# Mutations at the interface between an antibody Fv and a HigB toxin

## The starting design

The starting design was an antibody Fv, made of heavy-chain (HC) and light-chain (LC) variable domains, directed against a HigB family toxin of a type II toxin-antitoxin system from the FCB group of bacteria. All structures and binding changes described here were computed, and none was confirmed by measurement. Residues are numbered sequentially along each chain.

Target sequence: MRVISRKPLNEFARLYPDSQPGLSAWWKIMKAKSYERPSALKRDFPSASFIGGETTVFNIGGNKYRLVANIVYTMRTVFVEGVYTHIEYDRLTRAGLLGS

Starting Fv: VH: EVQLVESGGGLVQPGGSLRLSCAASGFTFLNIRFHWVRQAPGKGLEWVASILEYFGTTSYADSVKGRFTISADTSKNTAYLQMNSLRAEDTAVYYCARNPRGFGSGPGGTSTLLEYWGQGTLVTVSS VL: DIQMTQSPSSLSASVGDRVTITCRASQSIDDELAWYQQKPGKAPKLLIYSADFLYSGVPSRFSGSRSGTDFTLTISSLQPEDFATYYCQQAYSDVGTFGQGTKVEIK

Co-folded model of the target and the binder:
């Protein structure tokens, strides 16, 4: 997949260094694979959540971190919305700021 | 419909201060960045500052650091630009702009992609 | 400090012509380049994001491409409404940087 971009991952890892191994693993898989549909993605990321629209949420470092992305399968492109702690993710969810 | 409306522009003397406002309406989502972009008469676009509305994270161009402060009031869906120690080179039309959803616009993102723009407000710094 | 060098600074073309505008980044910005259209007295409008993605409602005659740090905006068949100034912008850093602009005049 084309990933736009690695920068949110690098900035988050600077703030939360224990996220680096999980974010690096996610990046390597996404750059190496080409997913045509959500079911193909789910095979490599079984804990991924598909929430409204094209938004996909990945668990990073177990349940510590969430990577939120918008995936356009027809263009083989992943847009990184951001990386969050689970606390930040919960706040955004309660505020209606994630998904559709 | 999404709208951004700038206000607070005017004539000010060098060394003076001015506060710009950007009122946002028609958005169905709240946690994206406000940006200020300026354009001097007959010149190109210059990015000035941004704030991540919900978390308060800010960034500034070097040309305005220490003189300008961006802030937001999430209850009013409004951003502000406090401009102090104004100089003649700060004369410009000031645009408010916002990021699209899903382009590093959330916490931990740093994107400066600008989807929505206001009409601009003119600031003139002259003796 | 990422600099964006845009060329040409202006051009004149006829309706139906193919127009090409280029932008070079001083360092890698991956695909995080946008193109904007600005008409006199108006705010800019987003045309292309992420180097080659067409923004919603933008006519298909507009396209973007990337080769390394070189980026191109192409208008395949220039229309009268395309008279405007075009800006590239790197969206890679937390401090946005615009090219100096290209004024497109229709003969």
């Amino acid at each position: 997949m084309r990933v736009i971009s690695r920068k949110p991952l690098n900035e988050f890892a600077r703030l939360y260094p224990d996220s680096q191994p999980g974010l690096s693993a996610w990046w390597k898989i996404m750059k190496a694979k080409s997913y045509e549909r959500p079911s193909a993605l789910k095979r490599d990321f079984p804990s991924a959540s598909f929430i409204g629209g094209e938004t996909t949420v990945f668990n990073i470092g177990g349940n510590k971190y969430r990577l939120v992305a918008n995936i356009v399968y027809t263009m083989r492109t992943v847009f990184v919305e951001g990386v969050y702690t689970h606390i930040e993710y919960d706040r955004l969810t309660r505020a209606g700021l994630l998904g559709s | 419909e999404v709208q951004l409306v700038e206000s607070g522009g005017g004539l000010v003397q060098p060394g003076g201060s001015l506060r710009l406002s950007c009122a946002a309406s028609g958005f169905t989502f709240l946690n994206i960045r406000f940006h200020w972009v300026r354009q001097a008469p007959g010149k190109g676009l210059e990015w000035v500052a941004s704030i991540l509305e919900y978390f308060g994270t800010t960034s500034y161009a070097d040309s305005v650091k220490g003189r300008f402060t961006i802030s937001a009031d999430t209850s009013k869906n409004t951003a502000y630009l406090q401009m102090n120690s104004l100089r003649a080179e700060d004369t410009a039309v000031y645009y408010c702009a916002r990021n699209p959803r899903g382009f590093g616009s959330g916490p931990g993102g740093t994107s400066t992609l600008l989807e929505y723009w206001g009409q601009g407000t003119l600031v003139t710094v002259s003796s | 400090d990422i600099q964006m060098t845009q060329s040409p600074s202006s051009l004149s073309a006829s309706v139906g012509d193919r127009v090409t505008i280029t932008c070079r980044a001083s360092q890698s910005i991956d695909d995080e380049l946008a193109w904007y259209q600005q008409k006199p007295g108006k705010a800019p409008k987003l045309l292309i994001y992420s180097a080659d993605f067409l923004y919603s409602g933008v006519p298909s005659r507009f396209s973007g491409s990337r080769s390394g740090t070189d980026f191109t905006l192409t208008i395949s068949s220039l229309q009268p409404e395309d008279f405007a100034t075009y800006y590239c912008q790197q969206a890679y850093s937390d401090v946005g940087t615009f090219g100096q602009g290209t004024k497109v005049e229709i003969k």

HC L30, N31, Y54 and F55 gathered around target L92 and L97. In CDR-H3, HC F103 lay against target F79 and HC P107 against target Y84, while HC G104 made a backbone-to-backbone hydrogen bond with target V80. LC D31 and D52 formed salt bridges with target R2, and LC Y49 and F53 covered target F79. HC T110 and the LC Y92 backbone hydrogen-bonded to target K7.

Each mutant was built on and compared with the reference, the best design up to that point.

## CDR-H3 and the surrounding loops

With HC S105G, the Fv was predicted to bind about as tightly as before. Serine and glycine both only grazed target E81, suggesting that the hydroxyl contributed little here. HC N31 lost its contact with target L97, and the starting design remained the reference.

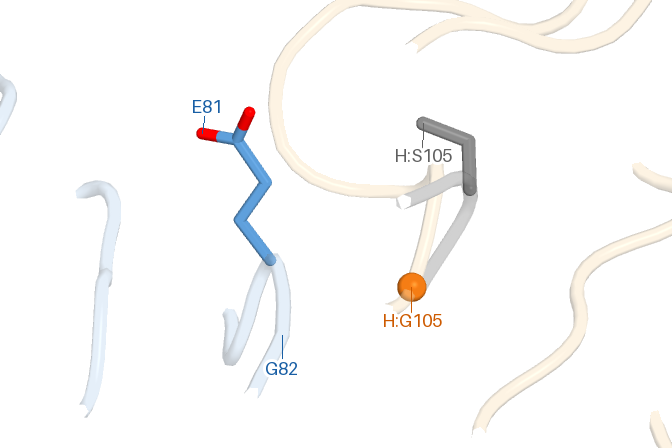
HC S105G near target E81 and G82, with old side chains in gray, new ones in orange and target residues in blue. Dashes in these pictures mark polar contacts in a single prediction; the text counts only contacts that most of the models share.

Due to HC L30F and G104R, the predicted interaction was severely undermined. HC L30 had rested against target L97, and HC G104 had bonded to the target V80 backbone. The mutant could not be placed reliably, so crowding by either larger side chain was only a possible cause.

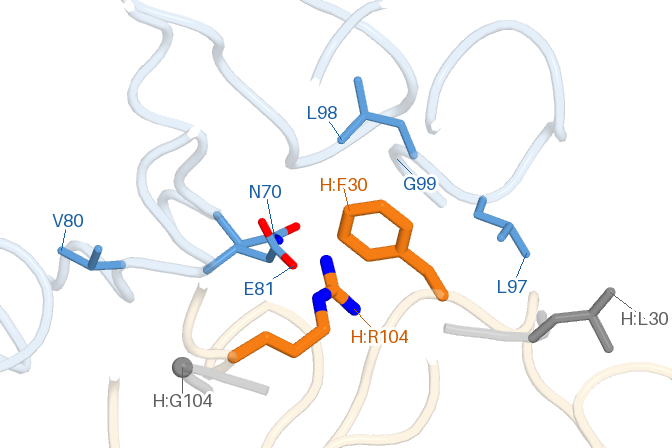
HC G104R and L30F with target N70, V80, E81 and L97.

For HC T110I with LC Y92D, predicted binding was lower. Both original residues had hydrogen-bonded to target K7, the tyrosine through its backbone. Isoleucine has no hydroxyl and aspartate trades a ring for a charge, but an uncertain pose left their effects unresolved.

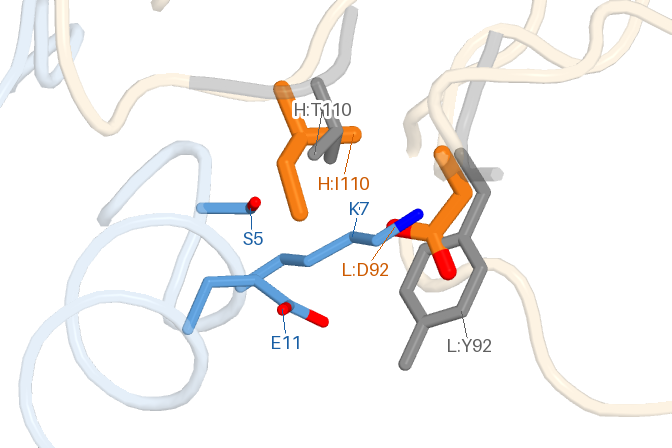
LC Y92D and HC T110I laid onto the earlier pose, with target S5, K7 and E11.

Together, HC P107A and LC D31I made the Fv bind less tightly in the model. The pair removed a rigid proline beside target Y84 and the charge needed for a salt bridge with target R2. Either loss could have mattered, although no dependable pose emerged.

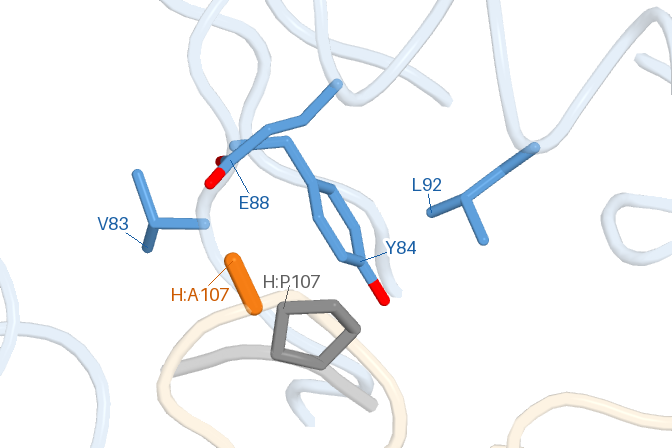
HC P107A laid onto the earlier pose, with target V83, Y84, E88 and L92.

With HC G104K and G108L, the computed interaction was weakened, and the pose was again doubtful. HC G104 had bonded to target V80, while HC G108 had skimmed target P8, E11 and V83. Glycine permits tight turns and close backbone approaches, which these long side chains may have hindered.

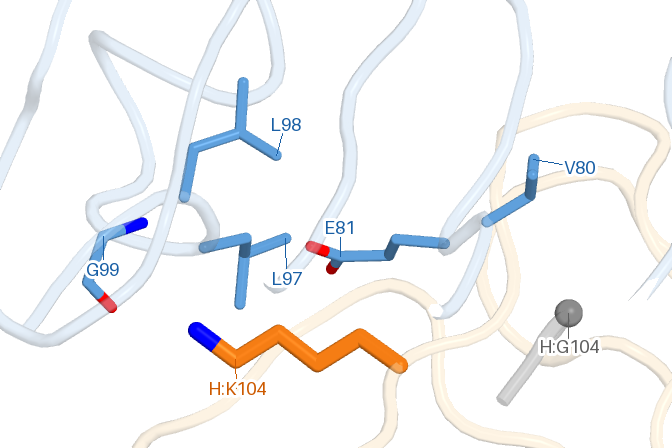
HC G104K laid onto the earlier pose, with target V80, E81 and L97.

For HC F55L with G109H, modelled binding fell. HC F55 had leaned on target L92, and HC G109 had lain just within reach of target P8. A smaller hydrophobic surface or a crowded loop could account for this, but the mutant's placement was too uncertain to tell.

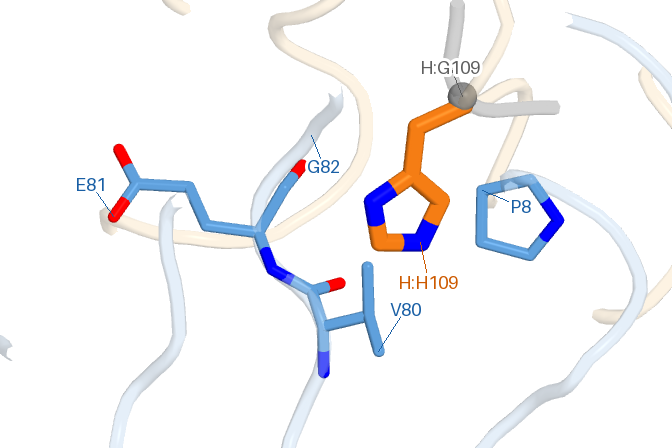
HC G109H with target P8, V80, E81 and G82.

HC L30D and G106D made predicted binding much weaker, with no trustworthy pose. The first put a charge where leucine had met target L97, and the second put an acid where glycine had brushed target E81 and Y84. Charge burial and repulsion were both plausible. The starting design was still the reference.

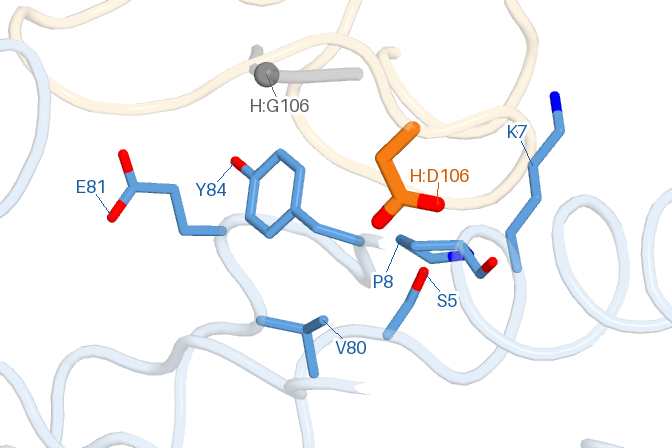
HC G106D laid onto the earlier pose, with target K7, P8, E81 and Y84.

## CDR-H2 and the helix around target L92

Due to HC Y54F, the predicted interaction was reinforced. Phenylalanine kept the tyrosine's contacts with target L92 and L97, and added both packing and a backbone hydrogen bond with target R91. Removing the hydroxyl probably let the ring settle into this largely nonpolar patch. HC F55 and P107 also reached target E88, and HC S105 bonded to the target E81 backbone. This mutant became the reference.

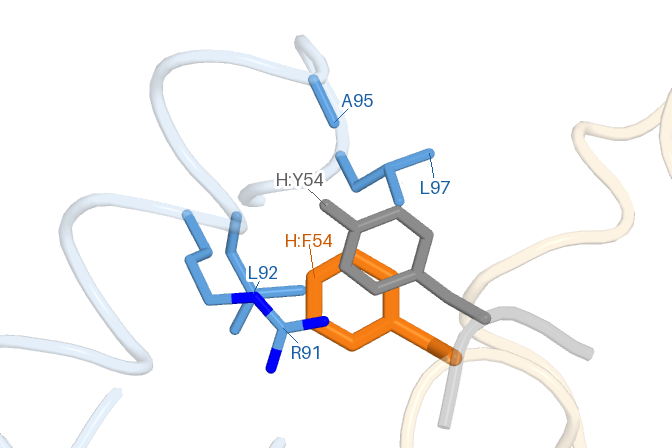
HC Y54F with target R91, L92, A95 and L97.

## The middle of CDR-H3

For HC F103K with S105Y, predicted binding was steady. In the reference, HC F103 touched target I4, whereas the lysine lay against target F79, presumably using its hydrocarbon stem. The tyrosine exchanged serine's hydrogen bonds to target E81 and Y84 for contact with target P8, and HC T110 lost a bond to target E11. Gains and losses may have cancelled, and the pair was not kept.

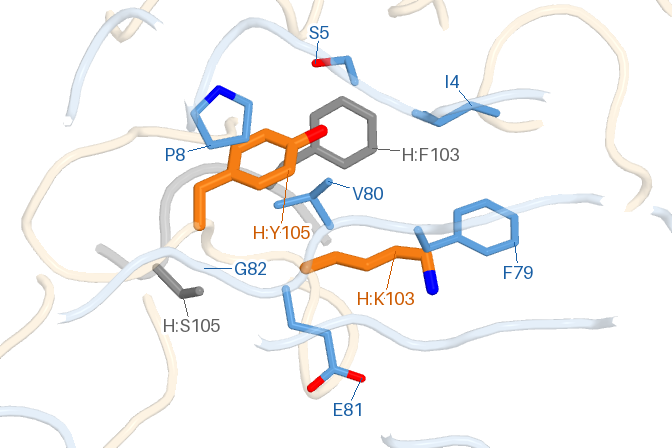
HC S105Y and F103K with target I4, P8, F79 and E81.

HC S105F and G108S left the Fv binding much as before in the model. Phenylalanine replaced the same serine hydrogen bonds with packing against target E81. HC S108 met target F12, where glycine had only skirted target E11 and L15. Position 105 appeared tolerant of size, and the reference was unchanged.

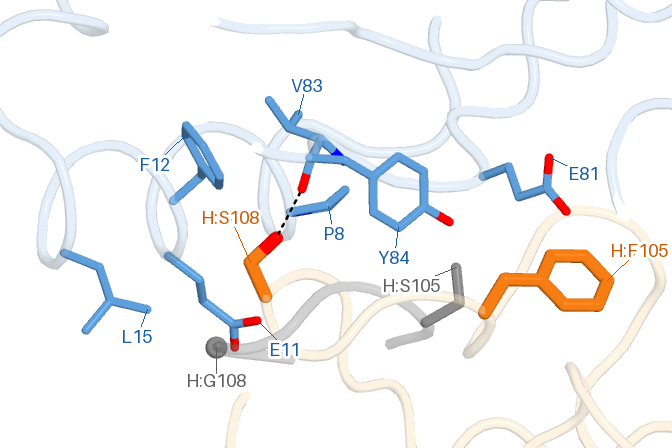
HC S105F and G108S with target E11, F12, E81 and Y84.

## CDR-L3 and the HC loops

Due to HC F54Y and LC Y92D, the computed interaction was greatly weakened. The restored tyrosine still met target L92 and L97 but lost target R91, and HC N31 lost target L92. LC D92 kept the backbone bond to target K7. The reversion undid an earlier gain, though the aspartate may have added to the drop.

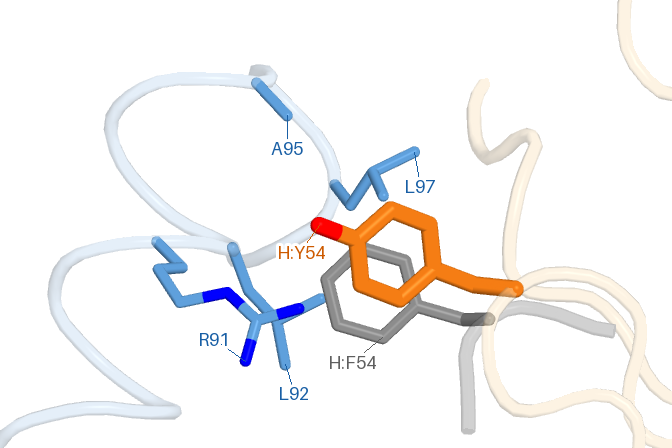
HC F54Y with target R91, L92, A95 and L97.

For HC S105G with LC A91T, predicted binding was higher, and both were carried forward. Glycine gave up the hydrogen bonds to target E81 and Y84, retaining only a faint contact with E81. Threonine preserved alanine's backbone bond to target K7. These contacts did not explain the gain. HC S105G alone had been neutral, which hinted at a role for the threonine, but that test used a different background.

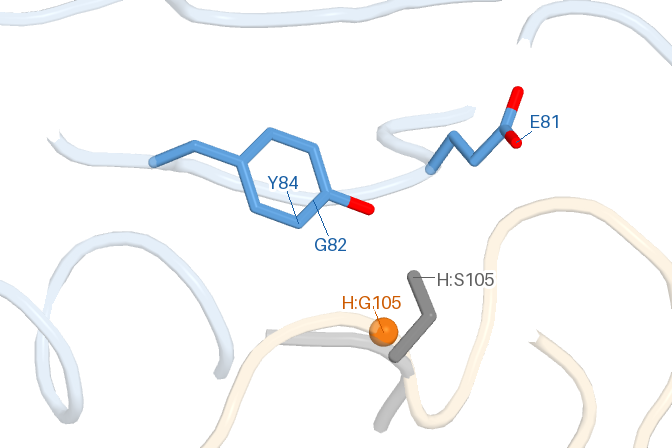
HC S105G with target E81, G82 and Y84.

HC N31I and F54Y made the Fv bind less tightly in the prediction. Isoleucine touched target L98 in place of L92, and tyrosine lost the contacts that phenylalanine now made with target R91 and A95. HC R101, P107 and T110 also lost interactions with target S100, E88 and E11, respectively. The result again fitted a preference for phenylalanine, without isolating it.

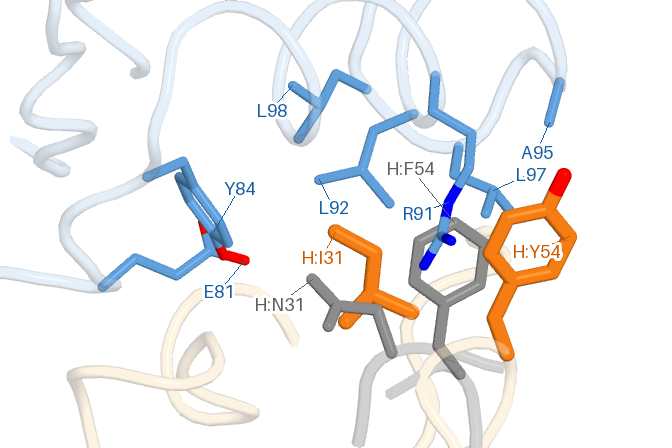
HC F54Y and N31I with target R91, L92, A95, L97 and L98.

With HC T110I alone, the modelled interaction was essentially undisturbed. Threonine had hydrogen-bonded to target K7 and E11, whereas isoleucine made only a backbone bond to K7. The hydroxyl therefore seemed dispensable here, which cast some suspicion on LC Y92D in the earlier pairing. Threonine was retained.

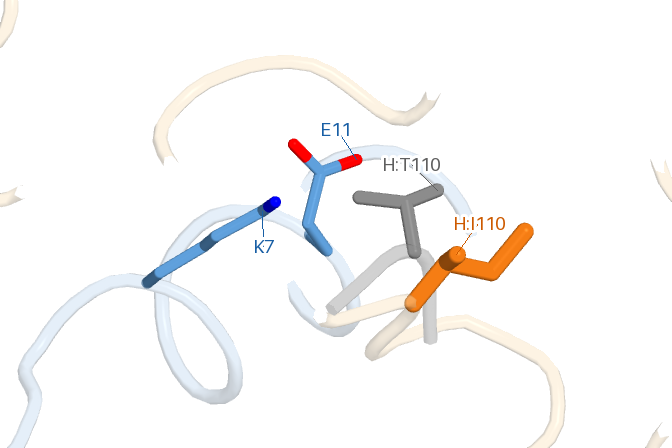
HC T110I with target K7 and E11.

For HC F54D, predicted binding was lower. Aspartate kept the backbone bond to target R91 but none of the ring's packing against target R91, L92, A95 and L97. HC L30 and N31 found new contacts, while HC N31, F55 and R101 lost others. The hydrogen bond was apparently insufficient without a nonpolar side chain covering the patch.

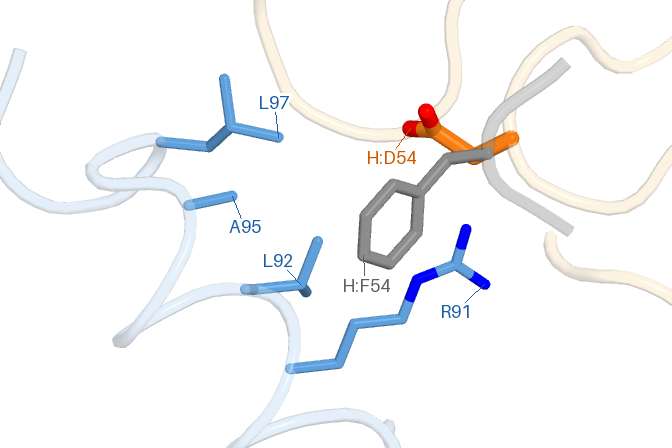
HC F54D with target R91, L92, A95 and L97.

## The start of CDR-H3 and its partners

HC F54L and G102T loosened predicted binding. Leucine made only marginal contact with target E88 and R91. Threonine formed a backbone bond to target N70, where glycine had merely grazed target V80 and E81. The pose shifted, and HC F55, F103 and P107 lost contacts, although LC E32 gained one with target S5. Leucine may have been a poor substitute for a flat ring, but threonine could also have caused the shift.

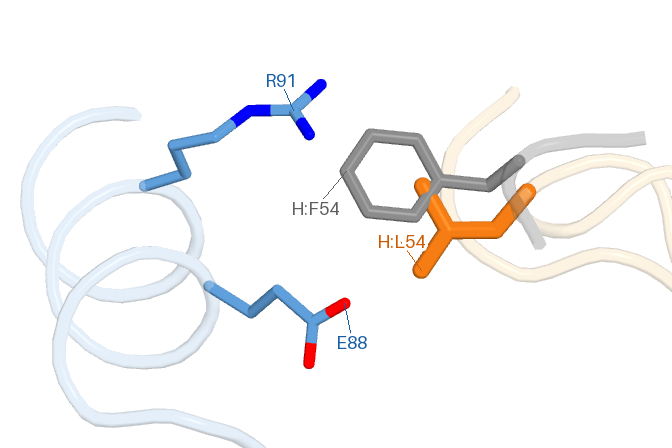
HC F54L near target E88 and R91, with the old binder laid onto the new pose.

Due to HC R101L and G102F, the computed interaction was undermined. Arginine had lain against target S100, the terminal residue, and hydrogen-bonded to its backbone, while leucine scarcely reached target E81. Phenylalanine gained contact with target N70. The pair may have traded a useful polar anchor for less valuable packing.

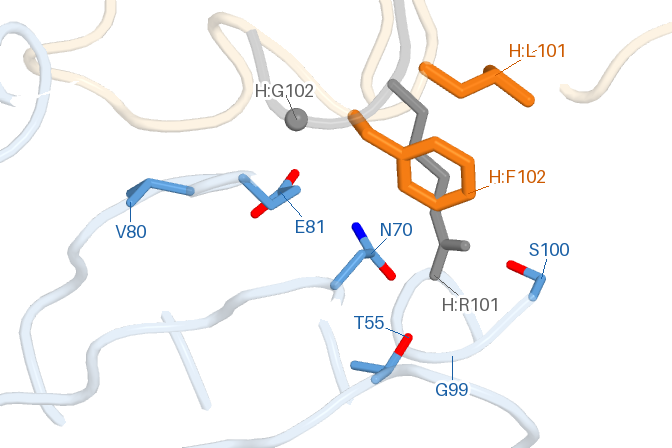
HC G102F and R101L with target N70, V80, E81 and S100.

For HC G102N with LC Y55K, predicted binding rose, and this mutant became the reference. Unlike glycine, asparagine hydrogen-bonded to target N70 and nestled against N70 and F79, as suits a compact amide able to donate and accept hydrogen bonds. LC position 55 had no persistent target contact before or after. Asparagine offered the more direct explanation, but an indirect effect of lysine could not be excluded.

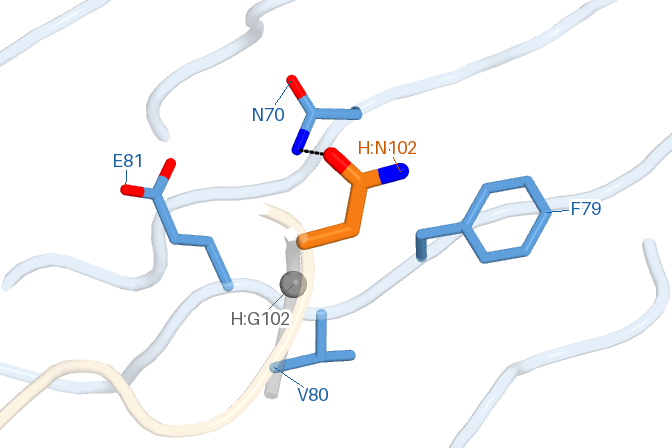
HC G102N with target N70, F79, V80 and E81.

## What the target favors in a binder

The best design carried HC Y54F, G102N and S105G with LC A91T and Y55K. It was predicted to bind far better than the starting design, with moderate confidence in the modelled interface.

Final Fv: VH: EVQLVESGGGLVQPGGSLRLSCAASGFTFLNIRFHWVRQAPGKGLEWVASILEFFGTTSYADSVKGRFTISADTSKNTAYLQMNSLRAEDTAVYYCARNPRNFGGGPGGTSTLLEYWGQGTLVTVSS VL: DIQMTQSPSSLSASVGDRVTITCRASQSIDDELAWYQQKPGKAPKLLIYSADFLKSGVPSRFSGSRSGTDFTLTISSLQPEDFATYYCQQTYSDVGTFGQGTKVEIK

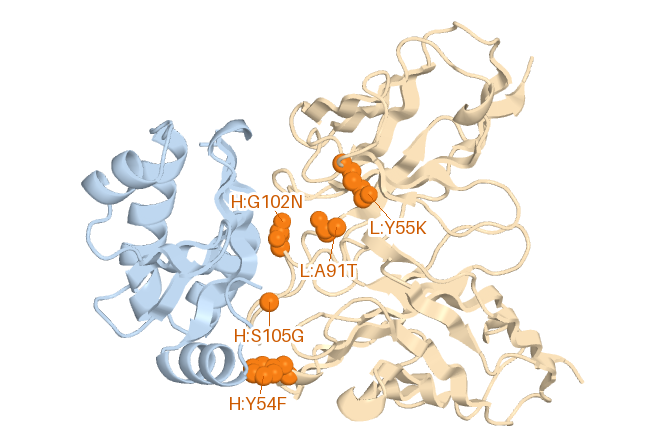
The whole final complex, with the target in pale blue, the binder in pale orange and side chains that differ from the start as orange spheres.

The predictions most clearly favored phenylalanine at HC 54, covering target R91, L92, A95 and L97, flanked by HC L30, N31 and F55. Tyrosine and aspartate were each inferior in single comparisons, and leucine fared poorly in a pair.

Along the target's strands, the favored design placed a compact amide at HC 102 beside target N70 and kept arginine at HC 101 for target S100. Aromatic HC F103, LC Y49 and LC F53 covered target I4 and F79. Acidic LC D52 paired with target R2, while HC T110 and the LC T91 backbone held target K7. Several of these residues were never varied, so their support was structural only.

HC 105 and 110 tolerated substitution, as did HC 103 and 108 in particular pairs. The predictions otherwise favored preserving the glycines and proline of CDR-H3, and avoiding long or charged residues at HC 104 and 106, bulky ones at HC 108 and 109, and aspartate at HC 30 or LC 92. These cautions remained tentative because they came from paired mutations, mostly with uncertain poses.